# Mutating an antibody against a PemK/MazF family toxin

The starting design is an antibody Fv that sits on a mostly acidic, loop-rich patch of a type II toxin-antitoxin PemK/MazF family toxin from Pseudonocardiales. Every structure and binding outcome here comes from computation, not experiment.

Target: MIRRGEVWAYKPVIPRPGISTLRLIVSADALNAAEHLNHVLAVHILDQDLESELLAPRIGEHGWALVTTVERVVRSRLIEKVGEATSAEIAQVTNGLRVALALDPPPA

Starting design: VH: QVQLQQPGSELVRPGASVKLSCKASGYTFTKKYLHWVKQRPGQGLEWIGNIYPEDGVTNYNEKFKRKATLTVDTSSNTAYMELSSLTSEDSAVYFCTVKHVQYWGQGTSVTVSS VL: DVVMTQTPLSLPVSLGDQASISCRSSQSVLEILGEIFFHWYLQKPGQSPKLLIYKASNRASGVPDRFSGSGSGTDFTLKISRVEAEDLGVYFCSQLNKNRPTFGGGTKLEIK

Co-folded model of the target and the binder:
Amino acid sequence: MIRRGEVWAYKPVIPRPGISTLRLIVSADALNAAEHLNHVLAVHILDQDLESELLAPRIGEHGWALVTTVERVVRSRLIEKVGEATSAEIAQVTNGLRVALALDPPPA
Amino acid sequence: QVQLQQPGSELVRPGASVKLSCKASGYTFTKKYLHWVKQRPGQGLEWIGNIYPEDGVTNYNEKFKRKATLTVDTSSNTAYMELSSLTSEDSAVYFCTVKHVQYWGQGTSVTVSS
Amino acid sequence: DVVMTQTPLSLPVSLGDQASISCRSSQSVLEILGEIFFHWYLQKPGQSPKLLIYKASNRASGVPDRFSGSGSGTDFTLKISRVEAEDLGVYFCSQLNKNRPTFGGGTKLEIK
Repeated sequence: MIRRGEVWAYKPVIPRPGISTLRLIVSADALNAAEHLNHVLAVHILDQDLESELLAPRIGEHGWALVTTVERVVRSRLIEKVGEATSAEIAQVTNGLRVALALDPPPA
Repeated sequence: QVQLQQPGSELVRPGASVKLSCKASGYTFTKKYLHWVKQRPGQGLEWIGNIYPEDGVTNYNEKFKRKATLTVDTSSNTAYMELSSLTSEDSAVYFCTVKHVQYWGQGTSVTVSS
Repeated sequence: DVVMTQTPLSLPVSLGDQASISCRSSQSVLEILGEIFFHWYLQKPGQSPKLLIYKASNRASGVPDRFSGSGSGTDFTLKISRVEAEDLGVYFCSQLNKNRPTFGGGTKLEIK
């Protein structure tokens, strides 16, 4: 089962050199578990530091999760789990998504 | 203001090792790759490797993988490069540089003399 | 590795001349969110490289407007509209794909 915070290798429809093939799962596990839906939500993990802790926090040795790349990803294109983000890294990505999508902050 | 402070020169003997320092200020040291670059007299620039100070993860140019060892001390915001088994080919100026190689230290001139 | 090829290797000029330096990469230089990870530097004897143009076209602080950079993909150009004595030195280009910089071989701008 695909879970929030996992790092997956992604198989693009048309492979393109230099384009990221790593995705960080950002959808809720309730959505991830709903396998009648053919997709989850993920952001791209880049192999380039953009020097923005808000918009592109580092995810271990995998790279930088650019939150403005959030997109629908078809489940069959996620071919291999290669790692997991830490709780602190997930919290940072969540904060970046909240800002980028203009969502209300969580209650204190 | 980003600043990278390096000692001006080091004189070392062949076969010895030297540990070069780069003290950083003016940015979040732990959250930026710090790169090391070699320049022999009258020559171009060669990338040696980098280090991410938060977790100490390093990447090396294969050419320098058995020559250079990169470390950091996050308590003092200082990066180090140790060069081992020195030969005359290692006589060069060594720079540290950060923020996508935009800011450069003044360089340390290493002279390996017999 | 991404190979950066600069031309010319030496560029003799008279003061006041226009100068143009080319840098070509063996692979497309990384561009993310409109930012091109390519820079130009000027190095004077005994000094470190000084940032001149960053992200292909932006002048670094204190760099006069007679300097301009352009290009994307694999082809990049630095232009100096009117060369002054303080502009003499060796110019280097760089790219930073995947946090792994490589550098051009340099172009020496010198007086005829």

H: and L: mark the binder's heavy and light chains, each numbered sequentially; residues without a prefix belong to the target.

The light chain surrounds Q48, with L:L30, L:I32 and L:F37 against it and L:K98 and L:N99 holding the neighbouring backbone. In the heavy chain, H:K31 meets E53, H:K32 and H:H100 meet E51, and H:Y33 rests on W64. H:Y52 and H:D55 engage R58, while H:V57 touches E61.

## Variant 1

Q: How should L:L96Q with L:K98N rank against the starting design in predicted binding?

A: Below it. In CDR-L3, L:L96 grazes Q48, while L:K98 salt-bridges D47 and hydrogen-bonds Q48 through its backbone. Neutral asparagine cannot keep that charge pair, but the variant has no reliable pose and either mutation could be responsible.

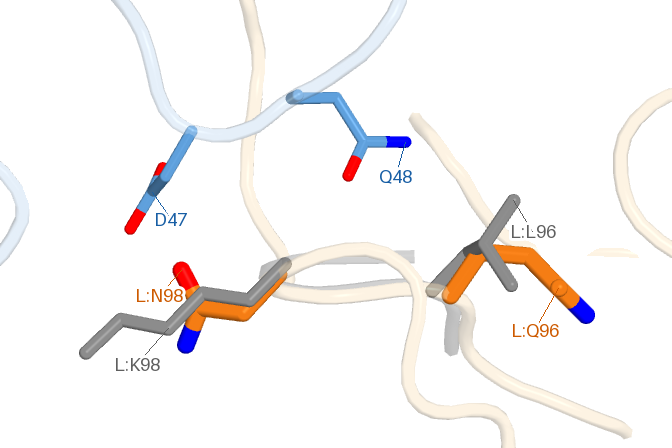
L:K98N and L:L96Q near D47 and Q48, with old side chains gray, new ones orange and target residues blue. Each close-up shows one of several predicted models, with close polar atoms joined by dashes; only those that persist from model to model count as bonds in the text.

## Variant 2

Q: After H:V57S, is the antibody predicted to bind more or less avidly?

A: Less avidly, it seems. The CDR-H2 valine lies against E61. Smaller serine may offer too little surface there, though the pose is too uncertain to tell.

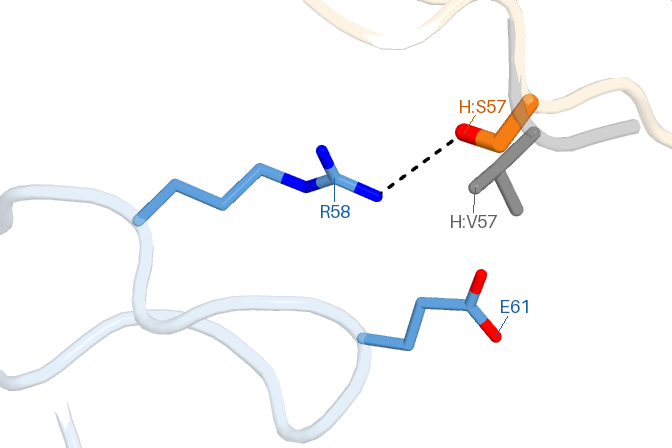
H:V57S with R58 and E61.

## Variant 3

Q: Does L:N97H improve predicted binding?

A: Yes, greatly, and it is carried forward. Asparagine and histidine both merely brush Q48, while H:Y33 gains contact with D49. The contacts hardly explain so large a gain; histidine may help shape CDR-L3.

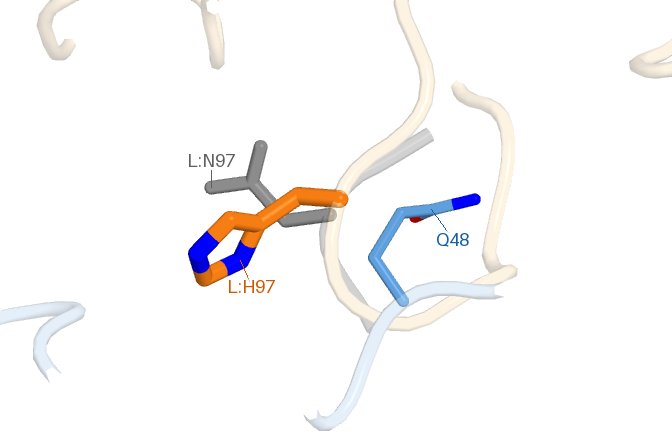
L:N97H beside Q48.

## Variant 4

Q: True or false: L:F37R with L:L96P is predicted to bind less tightly than the best design so far.

A: True, far less tightly, and no dependable pose emerges. The CDR-L1 phenylalanine covers Q48 and L50, where a charged arginine would plausibly fit poorly. Proline could also distort CDR-L3 near Q48.

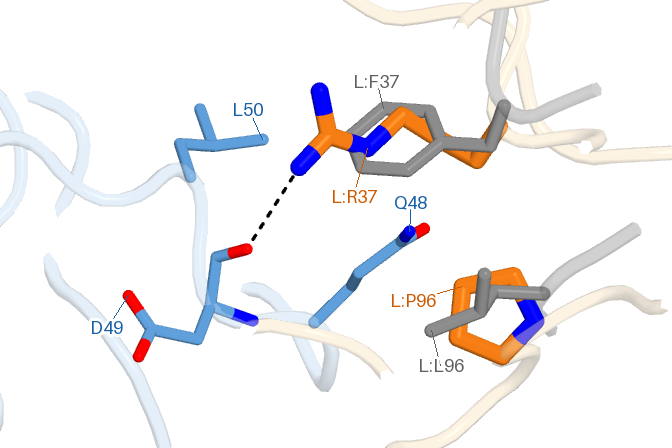
L:F37R and L:L96P with Q48, D49 and L50.

## Variant 5

Q: Is the variant with H:L34M and L:H97N a stronger predicted binder?

A: No, much weaker. H:34, in CDR-H1, makes no lasting target contact as either residue, and L:97 still grazes Q48. Despite new contacts elsewhere, H:Y33 leaves D49 and L:N99 loses hydrogen bonds to D47 and Q48. Undoing variant 3 is the likely cause, although methionine is not tested alone.

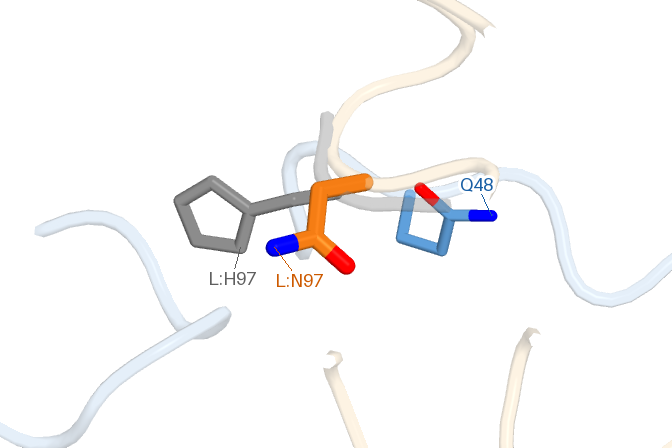
L:H97N beside Q48.

## Variant 6

Q: How should H:Y33L with L:H97L rank against the best design so far?

A: Below it, by prediction. The CDR-H1 tyrosine touches both D49 and W64, whereas leucine keeps only W64. L:97 remains at the edge of Q48, and L:L30 loses its contact there. Removing either ring could account for the decline.

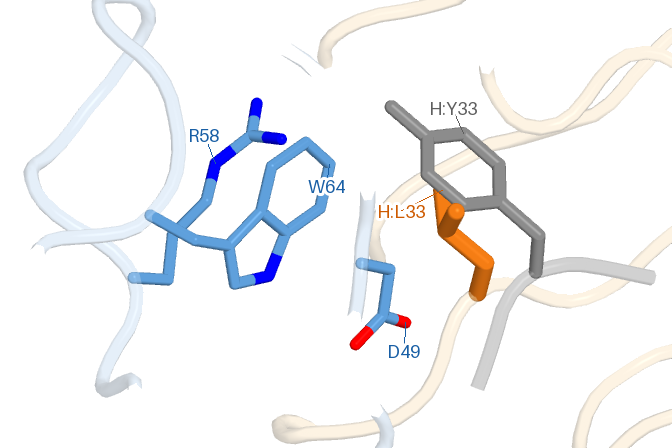
H:Y33L with D49, R58 and W64.

## Variant 7

Q: After H:Y52H, is the modelled binding more or less avid?

A: Much less avid, it seems. Histidine keeps tyrosine's packing against R58 and adds a hydrogen bond. However, H:Y33 leaves D49, and L:N99 loses its bond to the D47 backbone and its packing on Q48. The local gain appears to cost contacts elsewhere.

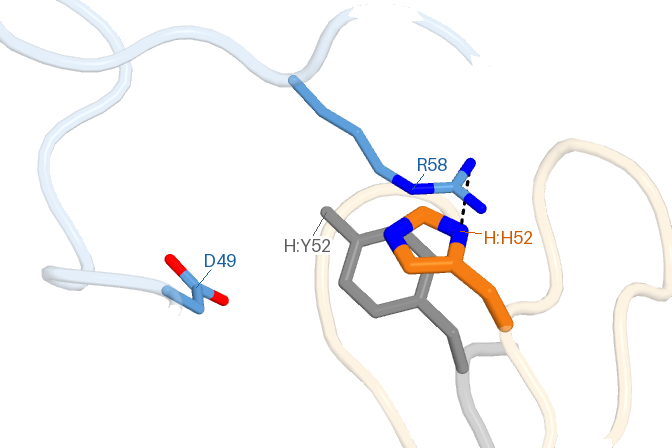
H:Y52H with D49 and R58.

## Variant 8

Q: Do H:K31P and L:L33V together improve predicted binding?

A: No, they are a large regression. In CDR-H1, proline still touches E53 but cannot make lysine's salt bridge. In CDR-L1, leucine skims L50, L66 and T68, while shorter valine reaches only L66. L:N99 also loses backbone partners at D47 and D49. The lost charge and the shorter reach may both matter.

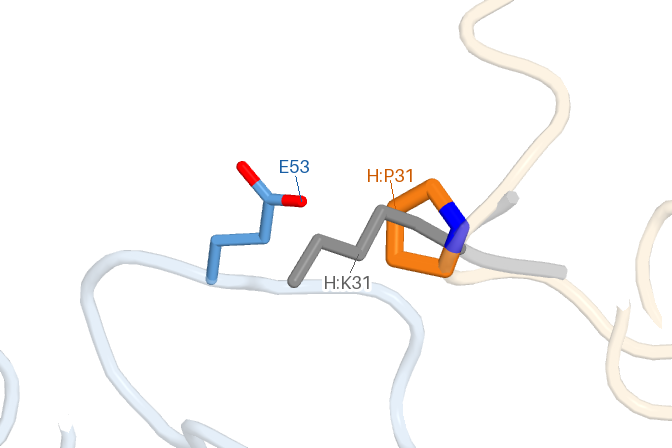
H:K31P beside E53.

## Variant 9

Q: True or false: H:Y52H with H:H100N is expected to bind less tightly than the best design so far.

A: False; it is predicted to bind more tightly, and both mutations are kept. In CDR-H3, asparagine gives up histidine's contact with L50, retains the bond to the D49 backbone, and adds hydrogen bonds to Q48 and E51. H:H52 and H:Y33 now both bond to R58, and H:Q102 to E51.

Since H:Y52H alone fares badly, H:H100N makes the difference in this background. Its amide both donates and accepts hydrogen bonds, which probably suits this polar spot.

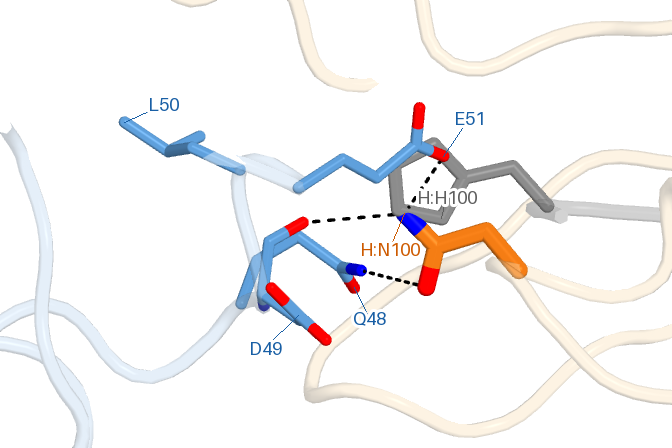
H:H100N among Q48, D49, L50 and E51.

## Variant 10

Q: Is the variant with H:V57N and L:L96V a stronger predicted binder?

A: No, weaker. Asparagine keeps valine's contact with E61 and adds a hydrogen bond, while L:96 stays marginal to Q48. These contacts do not account for the drop.

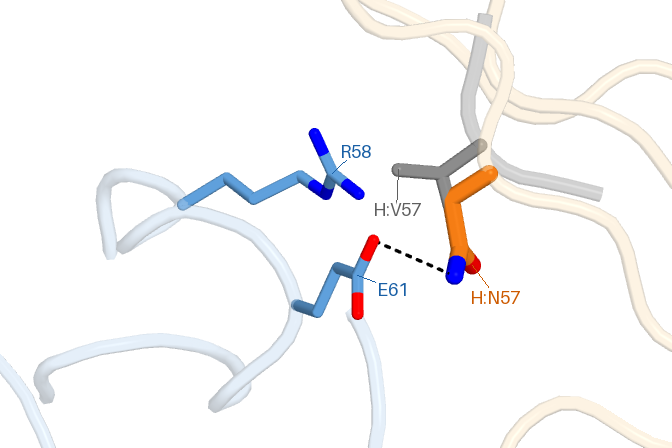
H:V57N with R58 and E61.

## Variant 11

Q: Where should L:L96V alone rank in predicted binding?

A: Below the best design so far. Both side chains only skim Q48, so leucine may matter for supporting the loop. This mutation could also explain the decline in variant 10.

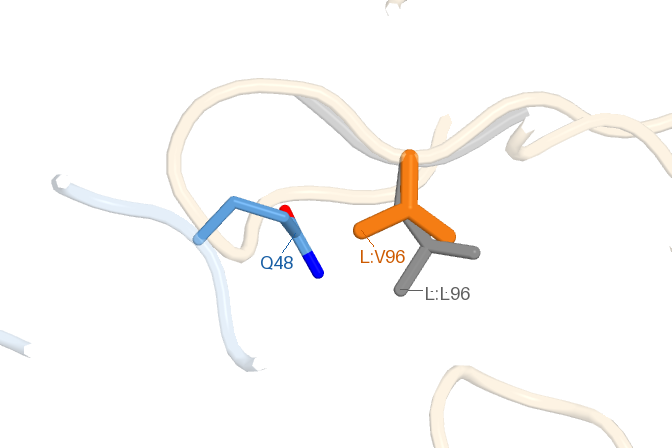
L:L96V beside Q48.

## Variant 12

Q: After H:K99Y, is binding expected to be more or less avid?

A: Less avid, it seems. Tyrosine lies against E51 as the CDR-H3 lysine does, but lacks its positive charge. E51 gains H:K32 as a salt-bridge partner and a backbone bond from H:N100, yet loses L:K55 and H:Q102. Lysine probably suits this acidic neighbour better.

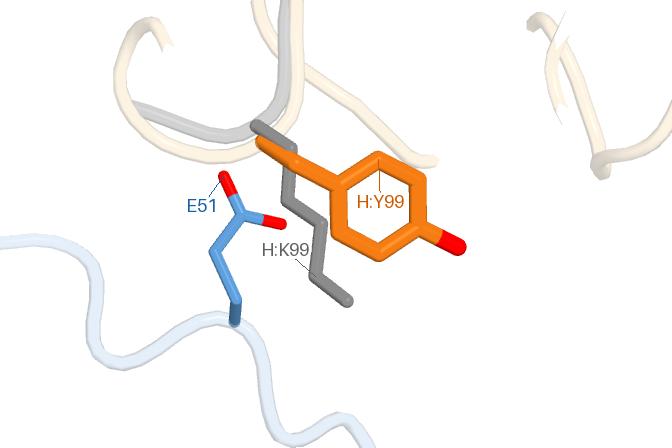
H:K99Y beside E51.

## Variant 13

Q: Does H:V57N with L:L30Y represent a predicted improvement?

A: Yes, and both are carried forward. In CDR-L1, tyrosine keeps leucine's contact with Q48 and extends to D47, packing against it and forming a hydrogen bond. L:I32 regains contact with Q48. H:N57 touches E61 much as valine does. The contacts point toward the tyrosine, but no variant isolates it.

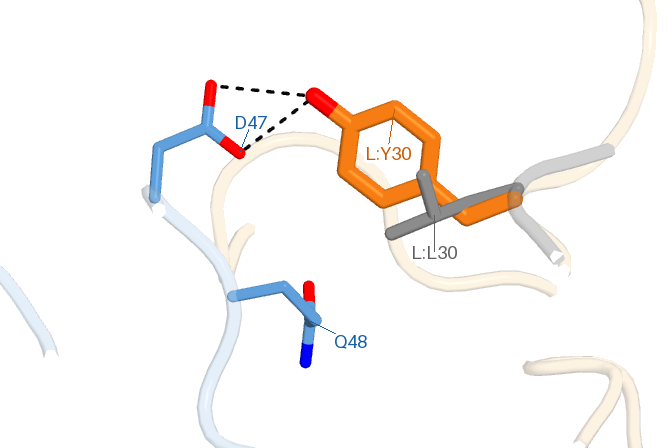
L:L30Y with D47 and Q48.

## Variant 14

Q: True or false: H:K99Y with H:N100H is predicted to bind less tightly than the best design so far.

A: True, much less tightly. Tyrosine scarcely reaches E51. Histidine keeps the bonds to D49 and E51 and touches L50, but lacks asparagine's bond to Q48. H:Y33 also leaves R58, and H:Q102 loses its E51 bond. Much of the network gained in variant 9 is undone, which may explain the loss.

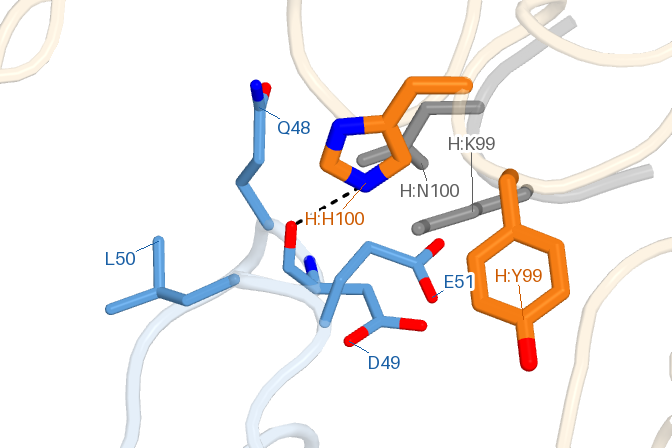
H:N100H and H:K99Y with Q48, D49, L50 and E51.

## Variant 15

Q: Is the variant with H:K99Y and L:H97N a stronger predicted binder?

A: No, far weaker. Tyrosine gives up most of lysine's contact with E51, and L:97 still only brushes Q48. The bonds from H:N100 to Q48 and from L:Y30 to D47 disappear. Earlier single mutations favor both lysine and histidine, so both changes probably contribute.

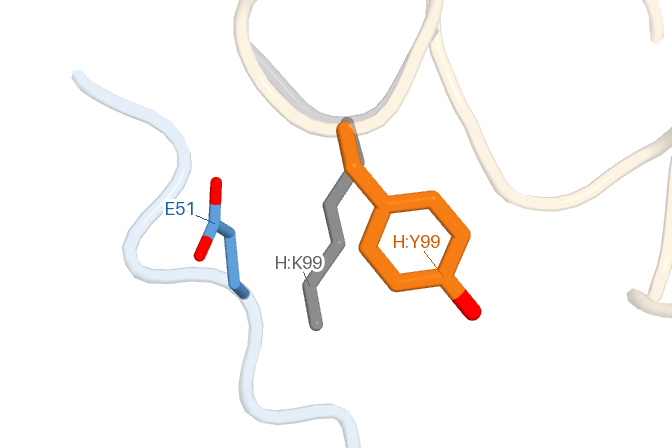
H:K99Y beside E51.

## Variant 16

Q: How should H:H52S with L:K98R rank in predicted binding?

A: Far below the best design so far. Serine keeps a hydrogen bond to R58 but loses the ring's packing. Arginine adds a salt bridge to D47, where lysine now only packs, yet L:Y30 loses its bond there. H:Y33 loses its R58 bond, and H:E54 comes close to the like-charged E89. These costs seem to outweigh the new charge pairing, though neither mutation is isolated.

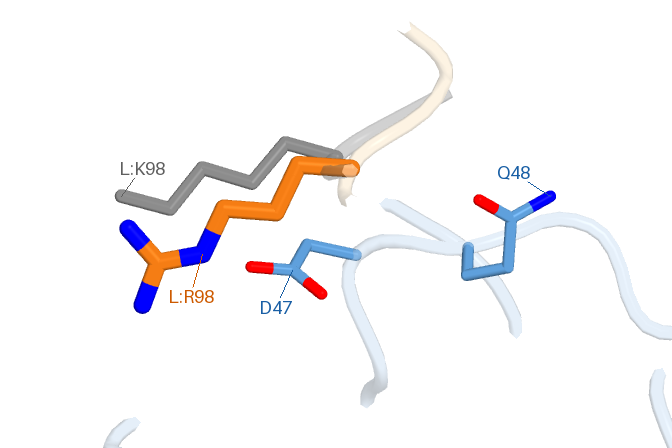
L:K98R with D47 and Q48.

## Variant 17

Q: After H:K32R and L:I32F, is predicted binding more or less avid?

A: Much less avid, it seems. Where the CDR-H1 lysine grazes E51 and E53, arginine packs against E51 and salt-bridges D49. Phenylalanine keeps isoleucine's L50 contact but trades Q48 for L66. The H:N100 bond to Q48 and the L:Y30 bond to D47 are lost, suggesting that one or both larger side chains disturb the fit.

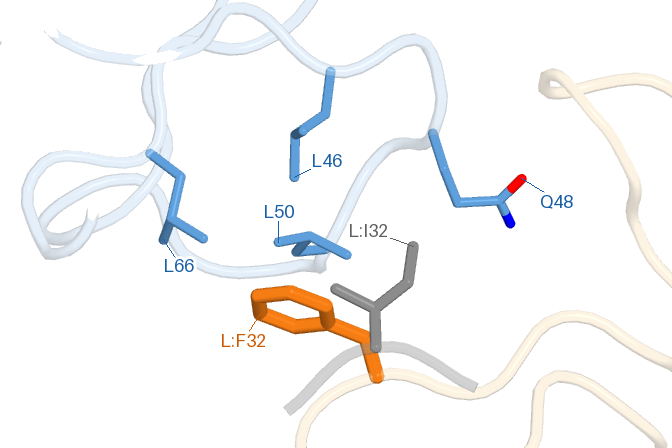
L:I32F with L46, Q48, L50 and L66.

## What the target wants

The best design overall is variant 13, carrying H:Y52H, H:V57N, H:H100N, L:L30Y and L:N97H. It has a confidently modelled interface and is predicted to bind far better than the start.

Final design: VH: QVQLQQPGSELVRPGASVKLSCKASGYTFTKKYLHWVKQRPGQGLEWIGNIHPEDGNTNYNEKFKRKATLTVDTSSNTAYMELSSLTSEDSAVYFCTVKNVQYWGQGTSVTVSS VL: DVVMTQTPLSLPVSLGDQASISCRSSQSVYEILGEIFFHWYLQKPGQSPKLLIYKASNRASGVPDRFSGSGSGTDFTLKISRVEAEDLGVYFCSQLHKNRPTFGGGTKLEIK

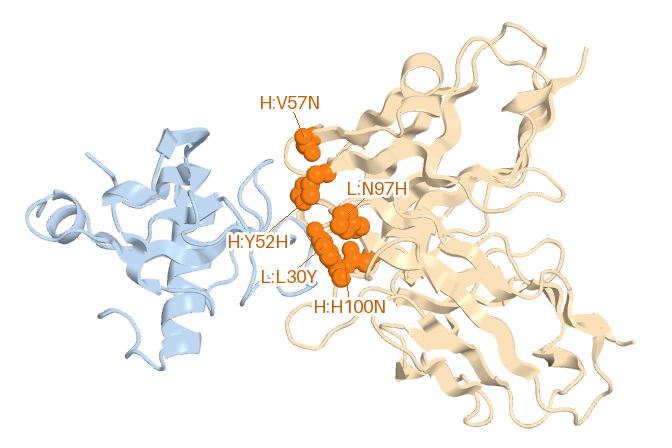
The final complex, with the target pale blue, the binder pale orange and side chains that differ from the start as orange spheres.

The predictions favor a polar network around the target's D47 to E51 stretch. An amide at H:100 links Q48, D49 and E51, while H:K99, H:Q102 and L:K55 surround E51. L:Y30, L:K98 and L:N99 hold D47. Beside them, the nonpolar L:I32 and L:F37 cover Q48 and L50, and L:L33 meets L66.

At R58, the favored arrangement combines the acidic H:D55 with rings that pack and hydrogen-bond, H:Y33 and H:H52. That histidine is favored only in the company of H:N100. H:Y33 also covers W64, and H:K31 offers a positive charge near E53. Histidine at L:97 and leucine at L:96 are preferred despite little direct contact.

The predictions argue against serine at H:57, valine at L:96, tyrosine at H:99 and asparagine at L:97. The prolines and the bulkier residues at H:32 and L:32 also fare poorly, though only in paired mutations. Above all, they discourage adding a hydrogen bond or salt bridge at the expense of the existing contacts with D47, Q48 and E51.